Q: The target is the archaeal large ribosomal subunit protein eL31, and the binder is an antibody Fv with a heavy chain (HC) and a light chain (LC).

Target: MSEKSEEKIVLEREYTIPLRKVYFLQRTKRAPRAIRLIRKFIQRHLKVKEVKIDEKLNEYIWSRGIEKPPRRVRVRVVKTEDNIAKVTLASEEKR

Starting design: VH: EVQLVQSGAEVKKPGASVKVSCKASGYTYIIIYMHWVRQAPGQGLEWIGGIDTYDGKPKYRRKFQGRVTMTADTSTSTVYMELSSLRSEDTAVYYCTRNAYRGNYFIMLYWGQGTLVTVSS VL: DVQVTQSPSSLSASVGDRVTITCRSSQSLSKYSASNSLSWYLHKPGKAPQLLIYGDSNRFSGVPDRFSGSGSGTDFTLTISSLQPEDFATYYCLQQESSLNTFGQGTKVEIK

Predicted starting complex, target first:
Amino acid sequence: MSEKSEEKIVLEREYTIPLRKVYFLQRTKRAPRAIRLIRKFIQRHLKVKEVKIDEKLNEYIWSRGIEKPPRRVRVRVVKTEDNIAKVTLASEEKR
Amino acid sequence: EVQLVQSGAEVKKPGASVKVSCKASGYTYIIIYMHWVRQAPGQGLEWIGGIDTYDGKPKYRRKFQGRVTMTADTSTSTVYMELSSLRSEDTAVYYCTRNAYRGNYFIMLYWGQGTLVTVSS
Amino acid sequence: DVQVTQSPSSLSASVGDRVTITCRSSQSLSKYSASNSLSWYLHKPGKAPQLLIYGDSNRFSGVPDRFSGSGSGTDFTLTISSLQPEDFATYYCLQQESSLNTFGQGTKVEIK
Repeated sequence: MSEKSEEKIVLEREYTIPLRKVYFLQRTKRAPRAIRLIRKFIQRHLKVKEVKIDEKLNEYIWSRGIEKPPRRVRVRVVKTEDNIAKVTLASEEKR
Repeated sequence: EVQLVQSGAEVKKPGASVKVSCKASGYTYIIIYMHWVRQAPGQGLEWIGGIDTYDGKPKYRRKFQGRVTMTADTSTSTVYMELSSLRSEDTAVYYCTRNAYRGNYFIMLYWGQGTLVTVSS
Repeated sequence: DVQVTQSPSSLSASVGDRVTITCRSSQSLSKYSASNSLSWYLHKPGKAPQLLIYGDSNRFSGVPDRFSGSGSGTDFTLTISSLQPEDFATYYCLQQESSLNTFGQGTKVEIK
């Protein structure tokens, strides 16, 4: 079976992103807003036009349901030659 | 093709320092993380540390903290590892290795040829 | 630091045998993180280590189908379904967690 080819990356970073302010929102909007906060944080810090959130990271944010996203998240981010950021979970934070 | 070429073998006395270089060349010139791994005779592979070549920030295994310094020179595509206060148990082949990024995984894919460092009286 | 215990330390086998090598990590790897995974390497004297399996179970390009990786959490297994003459070597697992990396101590596979 063939595997995906190596992607060329220009930088890699880890961030701890605070997400607790989503808890000021209506409960049904919290997990989606947490994802949006992650995307905006990465866009600002890496100055990229597109941020791709890894499926597993999304599953993690939603893992306790829409109302209880993690209050912070540690992510690993790569920036490609094409100015795209790809965001993955770096570690599960102790809550 | 990506190639990692390391500096030549070194013989050192206990208490000295050694600095090993690793020059990257080839088509995938962009280096984000370079790692150093060693193998002493009769022993397994041991990760020493790695350096982010973009900002020059290293991370070291606790065992080596205080004795190892990793640096990068982006103008020459070269990373360095300096190990100080050498002891006989530091005799080993030292490898540099480069991450590759595939399918959201980082893998130590490209390896240098190894540098033998011998520490003897 | 994460500790990775590999077993057995050595084994003797014949060509055609099924070989199983295990690694146990002191910390459970997150099922949600690709950055925290276990890989397997083959190492022969005088050569650089060669990648076999990455991301717990993904076979690297050109690695024969007889090699497979499995496991999750703390327990991981490399299986060689039918040992070949070129497979006599030392095998290492590598756990990657954030920017820290830990090799198992190795398993030497020798000719019986």

How does this design sit on the target?

A: Numbering runs sequentially along each chain, without an antibody scheme. The HC loops follow the target's N-terminal stretch: HC Tyr101 pairs backbones with Glu7, HC Ile30 lies against Ile9 and Val10, and HC Asp52 and Asp55 form salt bridges with Arg13. The first LC loop meets the helix around target Tyr60 and the segment from Leu89 to Glu92.

All structures and binding effects here are computed, and only experiments could confirm them. Each mutant is built on and compared with the reference, the best design so far.

Q: What happens with HC R98N, HC F106Y and LC S98I?

A: This mutant is expected to hurt binding badly. In the reference, HC Arg98 forms a salt bridge with target Glu6, HC Phe106 rests against Glu12, Arg76 and Val78, and the LC Ser98 backbone hydrogen-bonds to Arg76. Asparagine cannot keep the charge pair, but the mutant has no reliable placement, so the cause stays open.

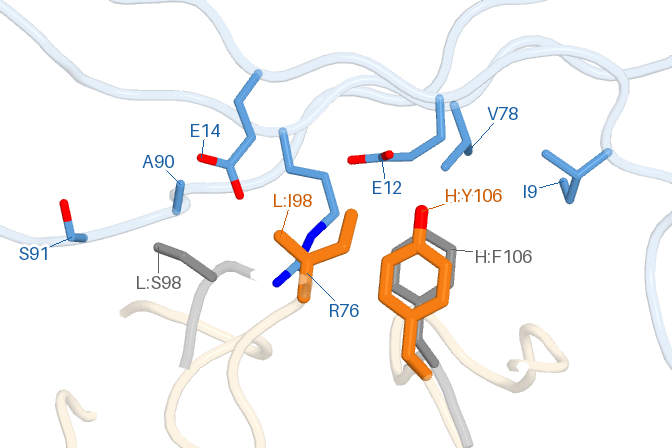
HC F106Y and LC S98I, with old side chains in gray, new ones in orange and target residues, including Glu12, Arg76 and Val78, in blue. Here and below, any dashes link polar atoms that lie close in one sampled model; the discussion ignores those that don't recur across predictions.

Q: And HC N104H alone?

A: It is expected to hurt. HC Asn104 hydrogen-bonds to target Asp54 and touches Thr88. A bulkier ring may not reproduce the amide's bonding geometry, though the histidine's position is too uncertain to tell.

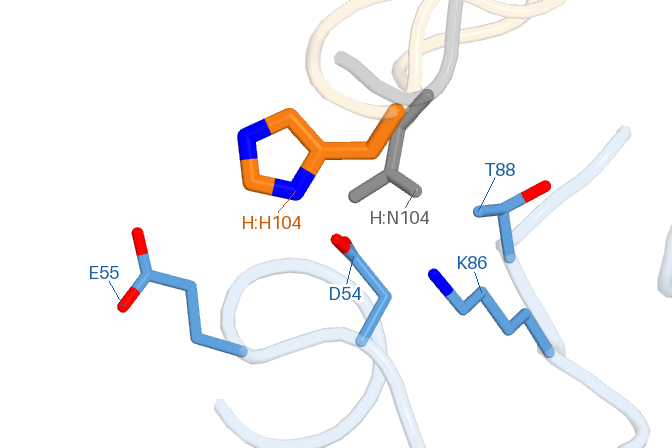
HC N104H beside target Asp54, Glu55, Lys86 and Thr88.

Q: What does HC G103W do?

A: It is expected to make little difference, so the reference stays. HC Gly103 has no steady contact, whereas tryptophan leans on target Lys4. Meanwhile, HC Arg102 loses its hydrogen bond to the Lys4 backbone and HC Ile30 leaves Ile9, so gain and losses may cancel.

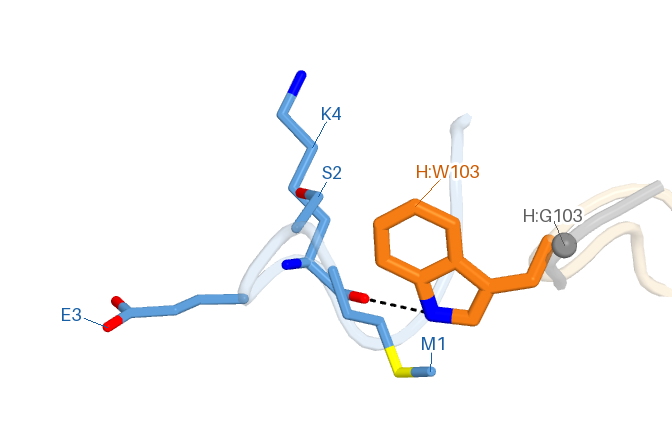
HC G103W with target Met1 through Lys4.

Q: How about HC R98L with LC Y32H and Y54T?

A: Together they are expected to hurt severely. Leucine removes the charge that HC Arg98 offers target Glu6, and histidine shrinks LC Tyr32, which lies against Glu59, Tyr60 and Ser63 on the target helix. LC Tyr54, in the framework, only grazes Glu3. No dependable structure shows what the new residues do.

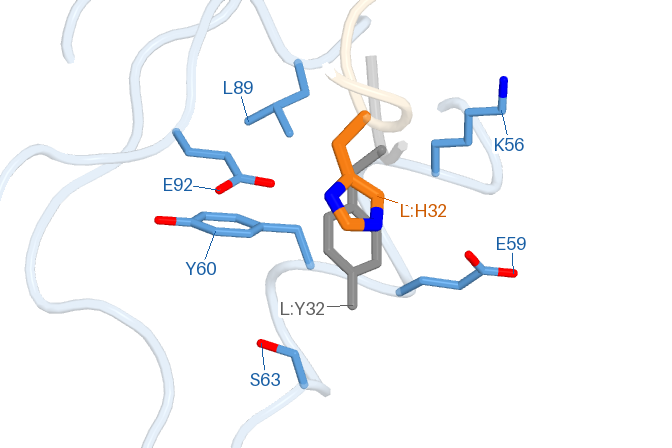
LC Y32H near target Glu59, Tyr60 and Ser63.

Q: What about HC R98A, HC R102D and LC K31D?

A: These are expected to hurt a great deal. The two arginines pair with target Glu6 and Glu3, respectively, while LC Lys31 brushes Lys56 and Glu92. Trading three positive charges for alanine and two acids plausibly repels the target's glutamates, although the new arrangement is unresolved.

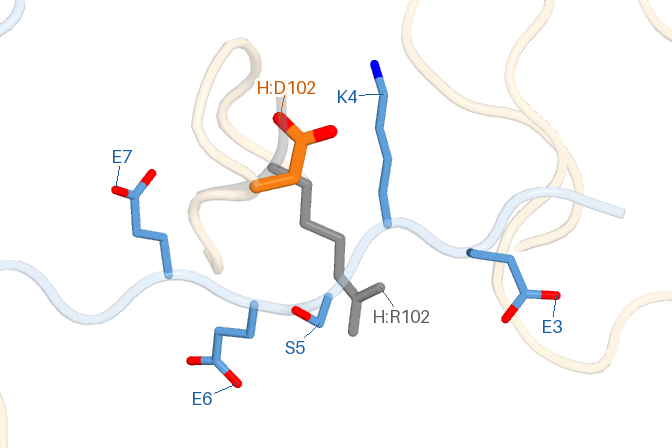
HC R102D alongside target Glu3 through Glu7.

Q: How do HC A100S, LC Y32Q and LC F60K fare?

A: They are expected to hurt markedly, and the complex cannot be modelled with confidence. In the reference, HC Ala100 touches target Glu6, LC Tyr32 covers the helix, and LC Phe60 has no stable partner. Losing the tyrosine ring may matter, but its effect is not isolated.

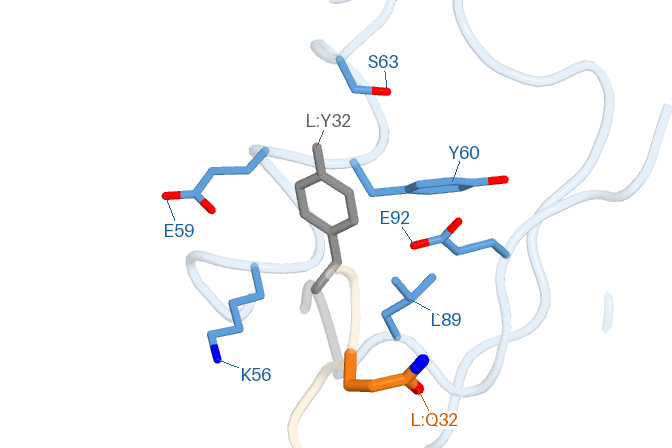
LC Y32Q facing target Glu59, Tyr60 and Ser63.

Q: What comes of HC I31Y?

A: It is expected to help greatly, and this mutant becomes the reference. HC Ile31 has no steady contact, but Tyr31 lies against target Leu11 and forms backbone-to-backbone hydrogen bonds with Val10 and Glu12. Isoleucine has the same backbone groups, so the ring probably helps by settling the loop where it can pair with the target strand.

Elsewhere, LC Ser61 gains a hydrogen bond to target Glu3, LC Ser98 meets Ala90 and HC Arg102 rests against Lys4. HC Ile30 gives up its contact with Ile9, as does HC Asn104 with Thr88.

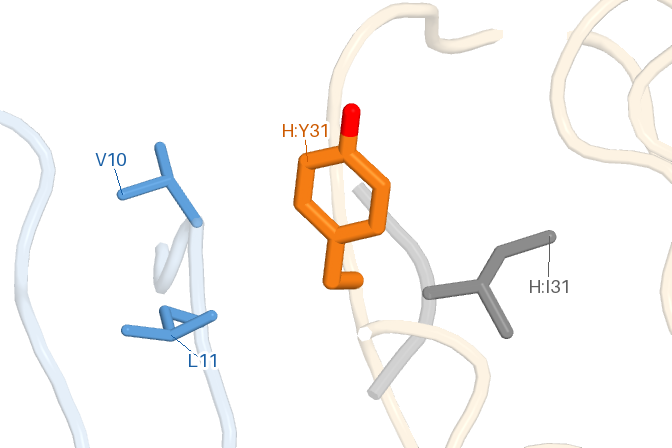
HC I31Y by target Val10 and Leu11, with the old binder laid onto the new pose.

Q: With HC Tyr31 in place, what does LC S33L do?

A: That replacement is expected to hurt sharply. LC Ser33 hydrogen-bonds to the backbone of target Leu89. Leucine touches Leu89, Ala90 and Ser91 but has no hydroxyl for that bond. Hydrogen bonds from LC Ser35 to Thr88, LC Asn36 to Ala90 and HC Tyr33 to Glu12 also disappear. Wider contact seems a poor trade for this polar network.

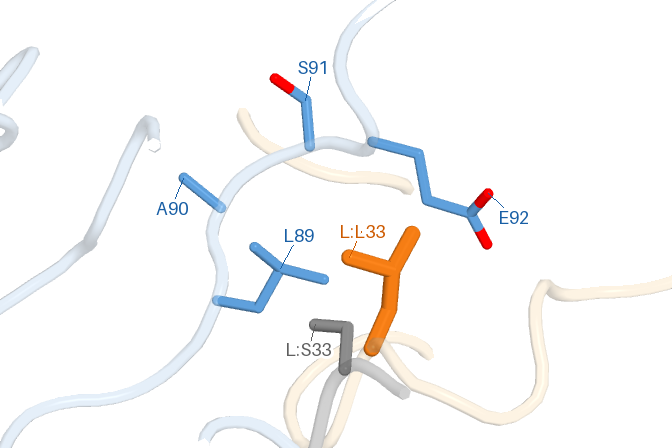
LC S33L with target Leu89 through Glu92.

Q: And HC Y101T with LC Y32K and S33D?

A: The combination is expected to hurt heavily. It removes the HC Tyr101 ring from target Glu7, Ile9 and Val78, the LC Tyr32 ring from the helix, and the LC Ser33 hydroxyl from Leu89. Any of these could matter, and the new contacts cannot be trusted.

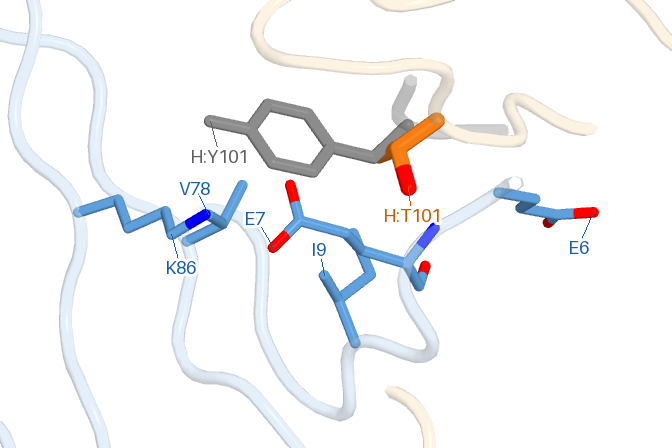
HC Y101T near target Glu7, Ile9 and Val78, with the mutant laid onto the earlier design's pose.

Q: What follows from HC D52A, LC Y32Q and LC S99H?

A: This set is expected to hurt badly and yields no clear binding arrangement. Alanine cannot keep the HC Asp52 salt bridge to target Arg13, and glutamine lacks the ring that meets the helix. LC Ser99 bonds to target Glu14 through its backbone, which histidine might or might not preserve.

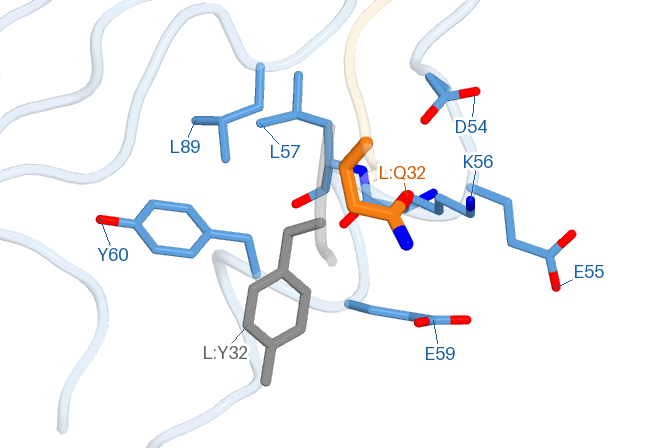
LC Y32Q near target Lys56, Glu59 and Tyr60, with the mutant laid onto the earlier design's pose.

Q: How does LC S35D do by itself?

A: It is expected to hurt strongly. LC Ser35 hydrogen-bonds to target Thr88, whereas aspartate forms a salt bridge with Arg76. LC Asn36 also loses its bond to the Ala90 backbone, and LC Ser61 its bonds to Glu3. The new charge pair may draw the light chain away from a better overall fit.

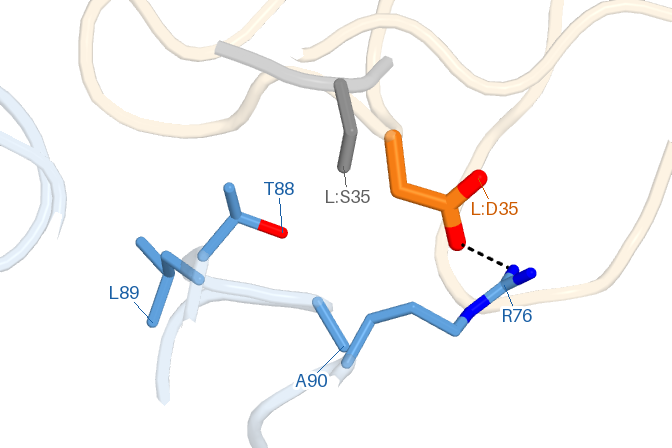
LC S35D among target Arg76, Thr88, Leu89 and Ala90.

Q: What about HC Y54D?

A: This too is expected to hurt a lot. HC Tyr54 lies across target Leu11 and Arg13, while aspartate forms a salt bridge with Arg13 and leaves Leu11. HC Tyr27 gains contact with Lys8, but HC Ile30, Ile32 and Tyr33 lose contacts with Val10, Ile9 and Glu12. The ring's broad surface probably supports the fit along this strand better than an added charge.

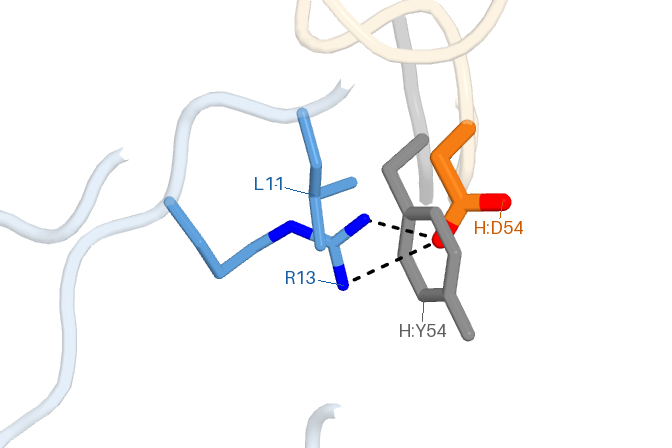
HC Y54D beside target Leu11 and Arg13.

Q: Suppose the replacements are HC Y31V, HC L109F and LC Y32S?

A: They are expected to hurt severely. Smaller side chains replace both HC Tyr31, at target Leu11, and LC Tyr32, at the helix. HC Leu109 has no steady contact in the reference. Losing two aromatic surfaces is a plausible cause, with no credible structure to check it against.

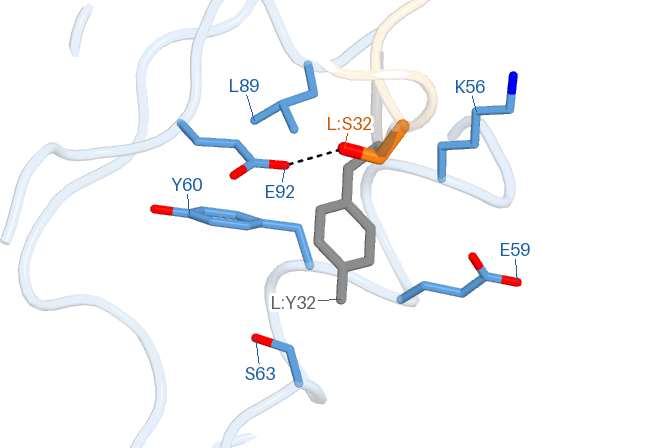
LC Y32S opposite target Glu59, Tyr60 and Ser63.

Q: And Y31V, I32V and Y101A, all in HC?

A: The trio is expected to hurt greatly. In the reference, HC Tyr31 covers target Leu11, HC Ile32 meets Ile9, and HC Tyr101 reaches Ile9 and Val78. Trimming all three may leave this hydrophobic surface poorly covered, though where the mutant sits is uncertain.

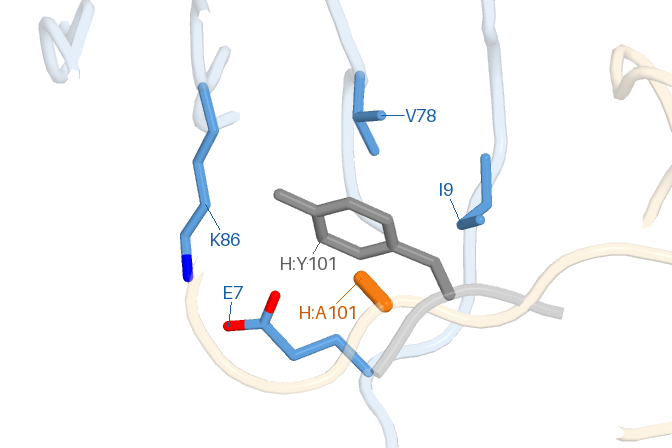
HC Y101A with target Glu7, Ile9, Val78 and Lys86.

Q: What is the outlook for S30H, Y32W and S61R in LC?

A: This mutant is expected to hurt substantially. LC Ser30 and Ser61 hydrogen-bond to target Glu92 and Glu3, respectively, and LC Tyr32 sits against the helix. Every replacement is larger, so crowding is possible, but the prediction is too unsure to show it.

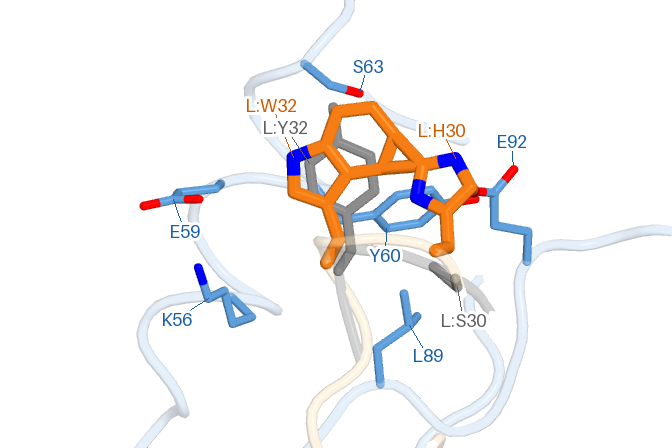
LC Y32W and S30H near target Glu59, Tyr60, Ser63 and Glu92.

Q: How about HC Y101I, HC F106L and LC A34P?

A: Together they are expected to hurt badly. HC Ile101 keeps the tyrosine's contacts, HC Leu106 keeps target Glu12 and Arg76 but loses Val78, and LC Pro34 rests against Thr88, which alanine only skims. These local changes hardly explain the result. Despite some gains elsewhere, HC Tyr31 and Tyr33 lose backbone bonds to target Val10 and Glu12, so disturbed strand pairing may contribute.

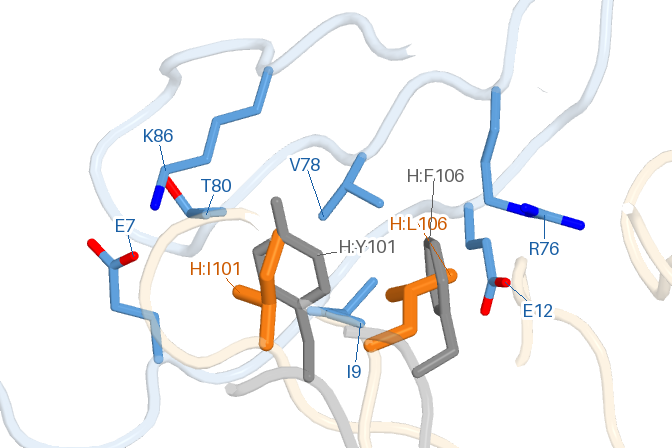
HC Y101I and F106L among target Glu7, Ile9, Glu12, Arg76 and Val78.

Q: What do HC Y31W, Y101G and R102Q do?

A: They are expected to hurt sharply, leaving the binder's position in doubt. Tryptophan enlarges the ring at target Leu11, glycine removes the side chain at Ile9 and Val78, and glutamine cannot keep the salt bridge to Glu3. Whether tryptophan alone would be tolerated is unknown.

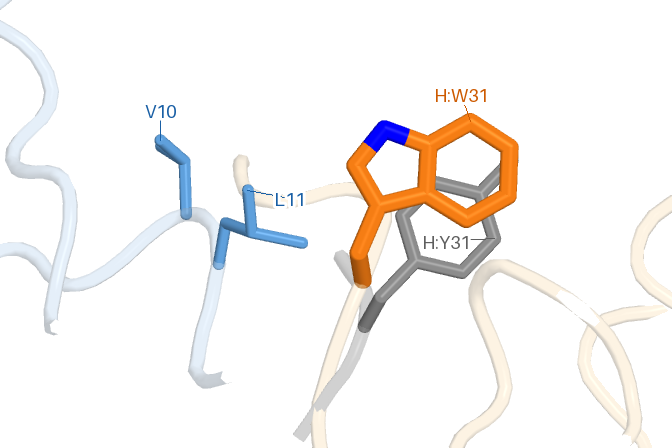
HC Y31W next to target Val10 and Leu11.

Q: And HC Y29S, HC I107R and LC K31P?

A: This mutant is expected to help, and it becomes the reference. HC Tyr29 only grazes target Val10, whereas serine sits against it and hydrogen-bonds to its backbone. HC Ile107 has no steady contact, but arginine forms a salt bridge with Glu6. LC Pro31, like the lysine, just brushes Lys56 and Glu92.

HC Tyr27, Ile32 and Asn104 gain contacts with target Lys8, Leu11 and Thr88. HC Tyr31 loses its bond to Val10, HC Ile30 leaves Val10, and HC Arg102 leaves Ser5. The new polar contacts plausibly outweigh these losses, but no single replacement can take the credit.

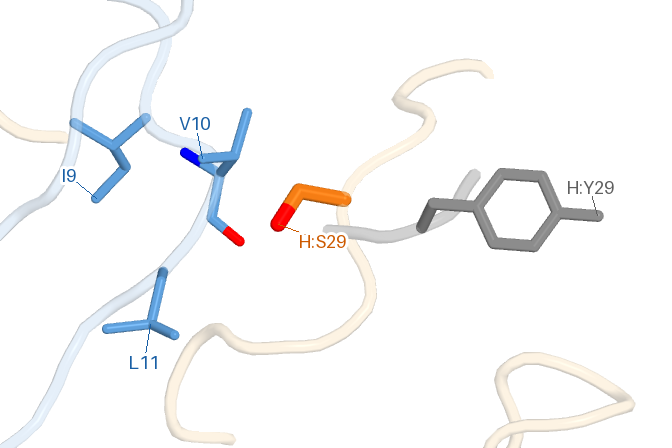
HC Y29S by target Ile9, Val10 and Leu11, with the old binder laid onto the new pose.

Q: Which design comes out best overall?

A: The one carrying HC Y29S, I31Y and I107R with LC K31P. It is predicted to bind far better than the start, with moderate confidence in its interface.

Final design: VH: EVQLVQSGAEVKKPGASVKVSCKASGYTSIYIYMHWVRQAPGQGLEWIGGIDTYDGKPKYRRKFQGRVTMTADTSTSTVYMELSSLRSEDTAVYYCTRNAYRGNYFRMLYWGQGTLVTVSS VL: DVQVTQSPSSLSASVGDRVTITCRSSQSLSPYSASNSLSWYLHKPGKAPQLLIYGDSNRFSGVPDRFSGSGSGTDFTLTISSLQPEDFATYYCLQQESSLNTFGQGTKVEIK

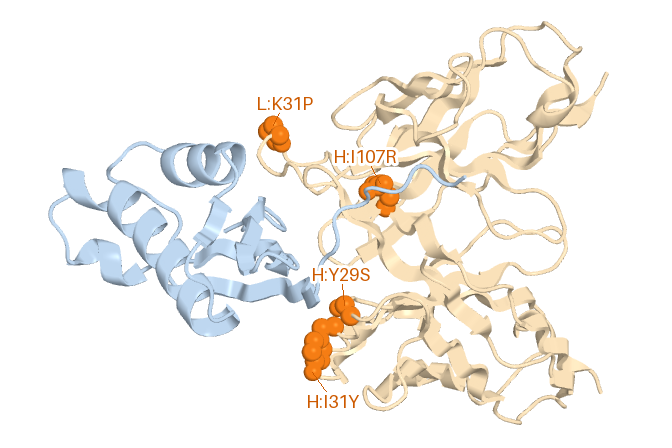
The whole final complex, with the target in pale blue, the binder in pale orange and side chains that differ from the start as orange spheres.

Q: What does this target want from a binder?

A: The predictions favor backbone pairing along target Glu7 to Glu12, supported by nonpolar side chains. The clearest cases are the tyrosines at HC 31 and 54, both against Leu11, while HC Ile32 and Tyr101 cover Ile9. Complementary charges flank them, with HC Asp52 and Asp55 at target Arg13 and HC Arg107 at Glu6. HC Arg107 and Ser29 are supported only as a group with LC Pro31.

Around target Asp54, Thr88 and Leu89, the predictions favor small, neutral hydrogen-bonding residues: asparagine at HC 104 and serine at LC 33 and 35. LC Tyr32 seems worth keeping against the helix, though it is only ever replaced alongside other residues.

They disfavor extra bulk at LC 33 or HC 104, and aspartate at LC 35 or HC 54. On this surface, a new salt bridge appears to be a poor bargain when it costs existing hydrogen bonds and nonpolar contact.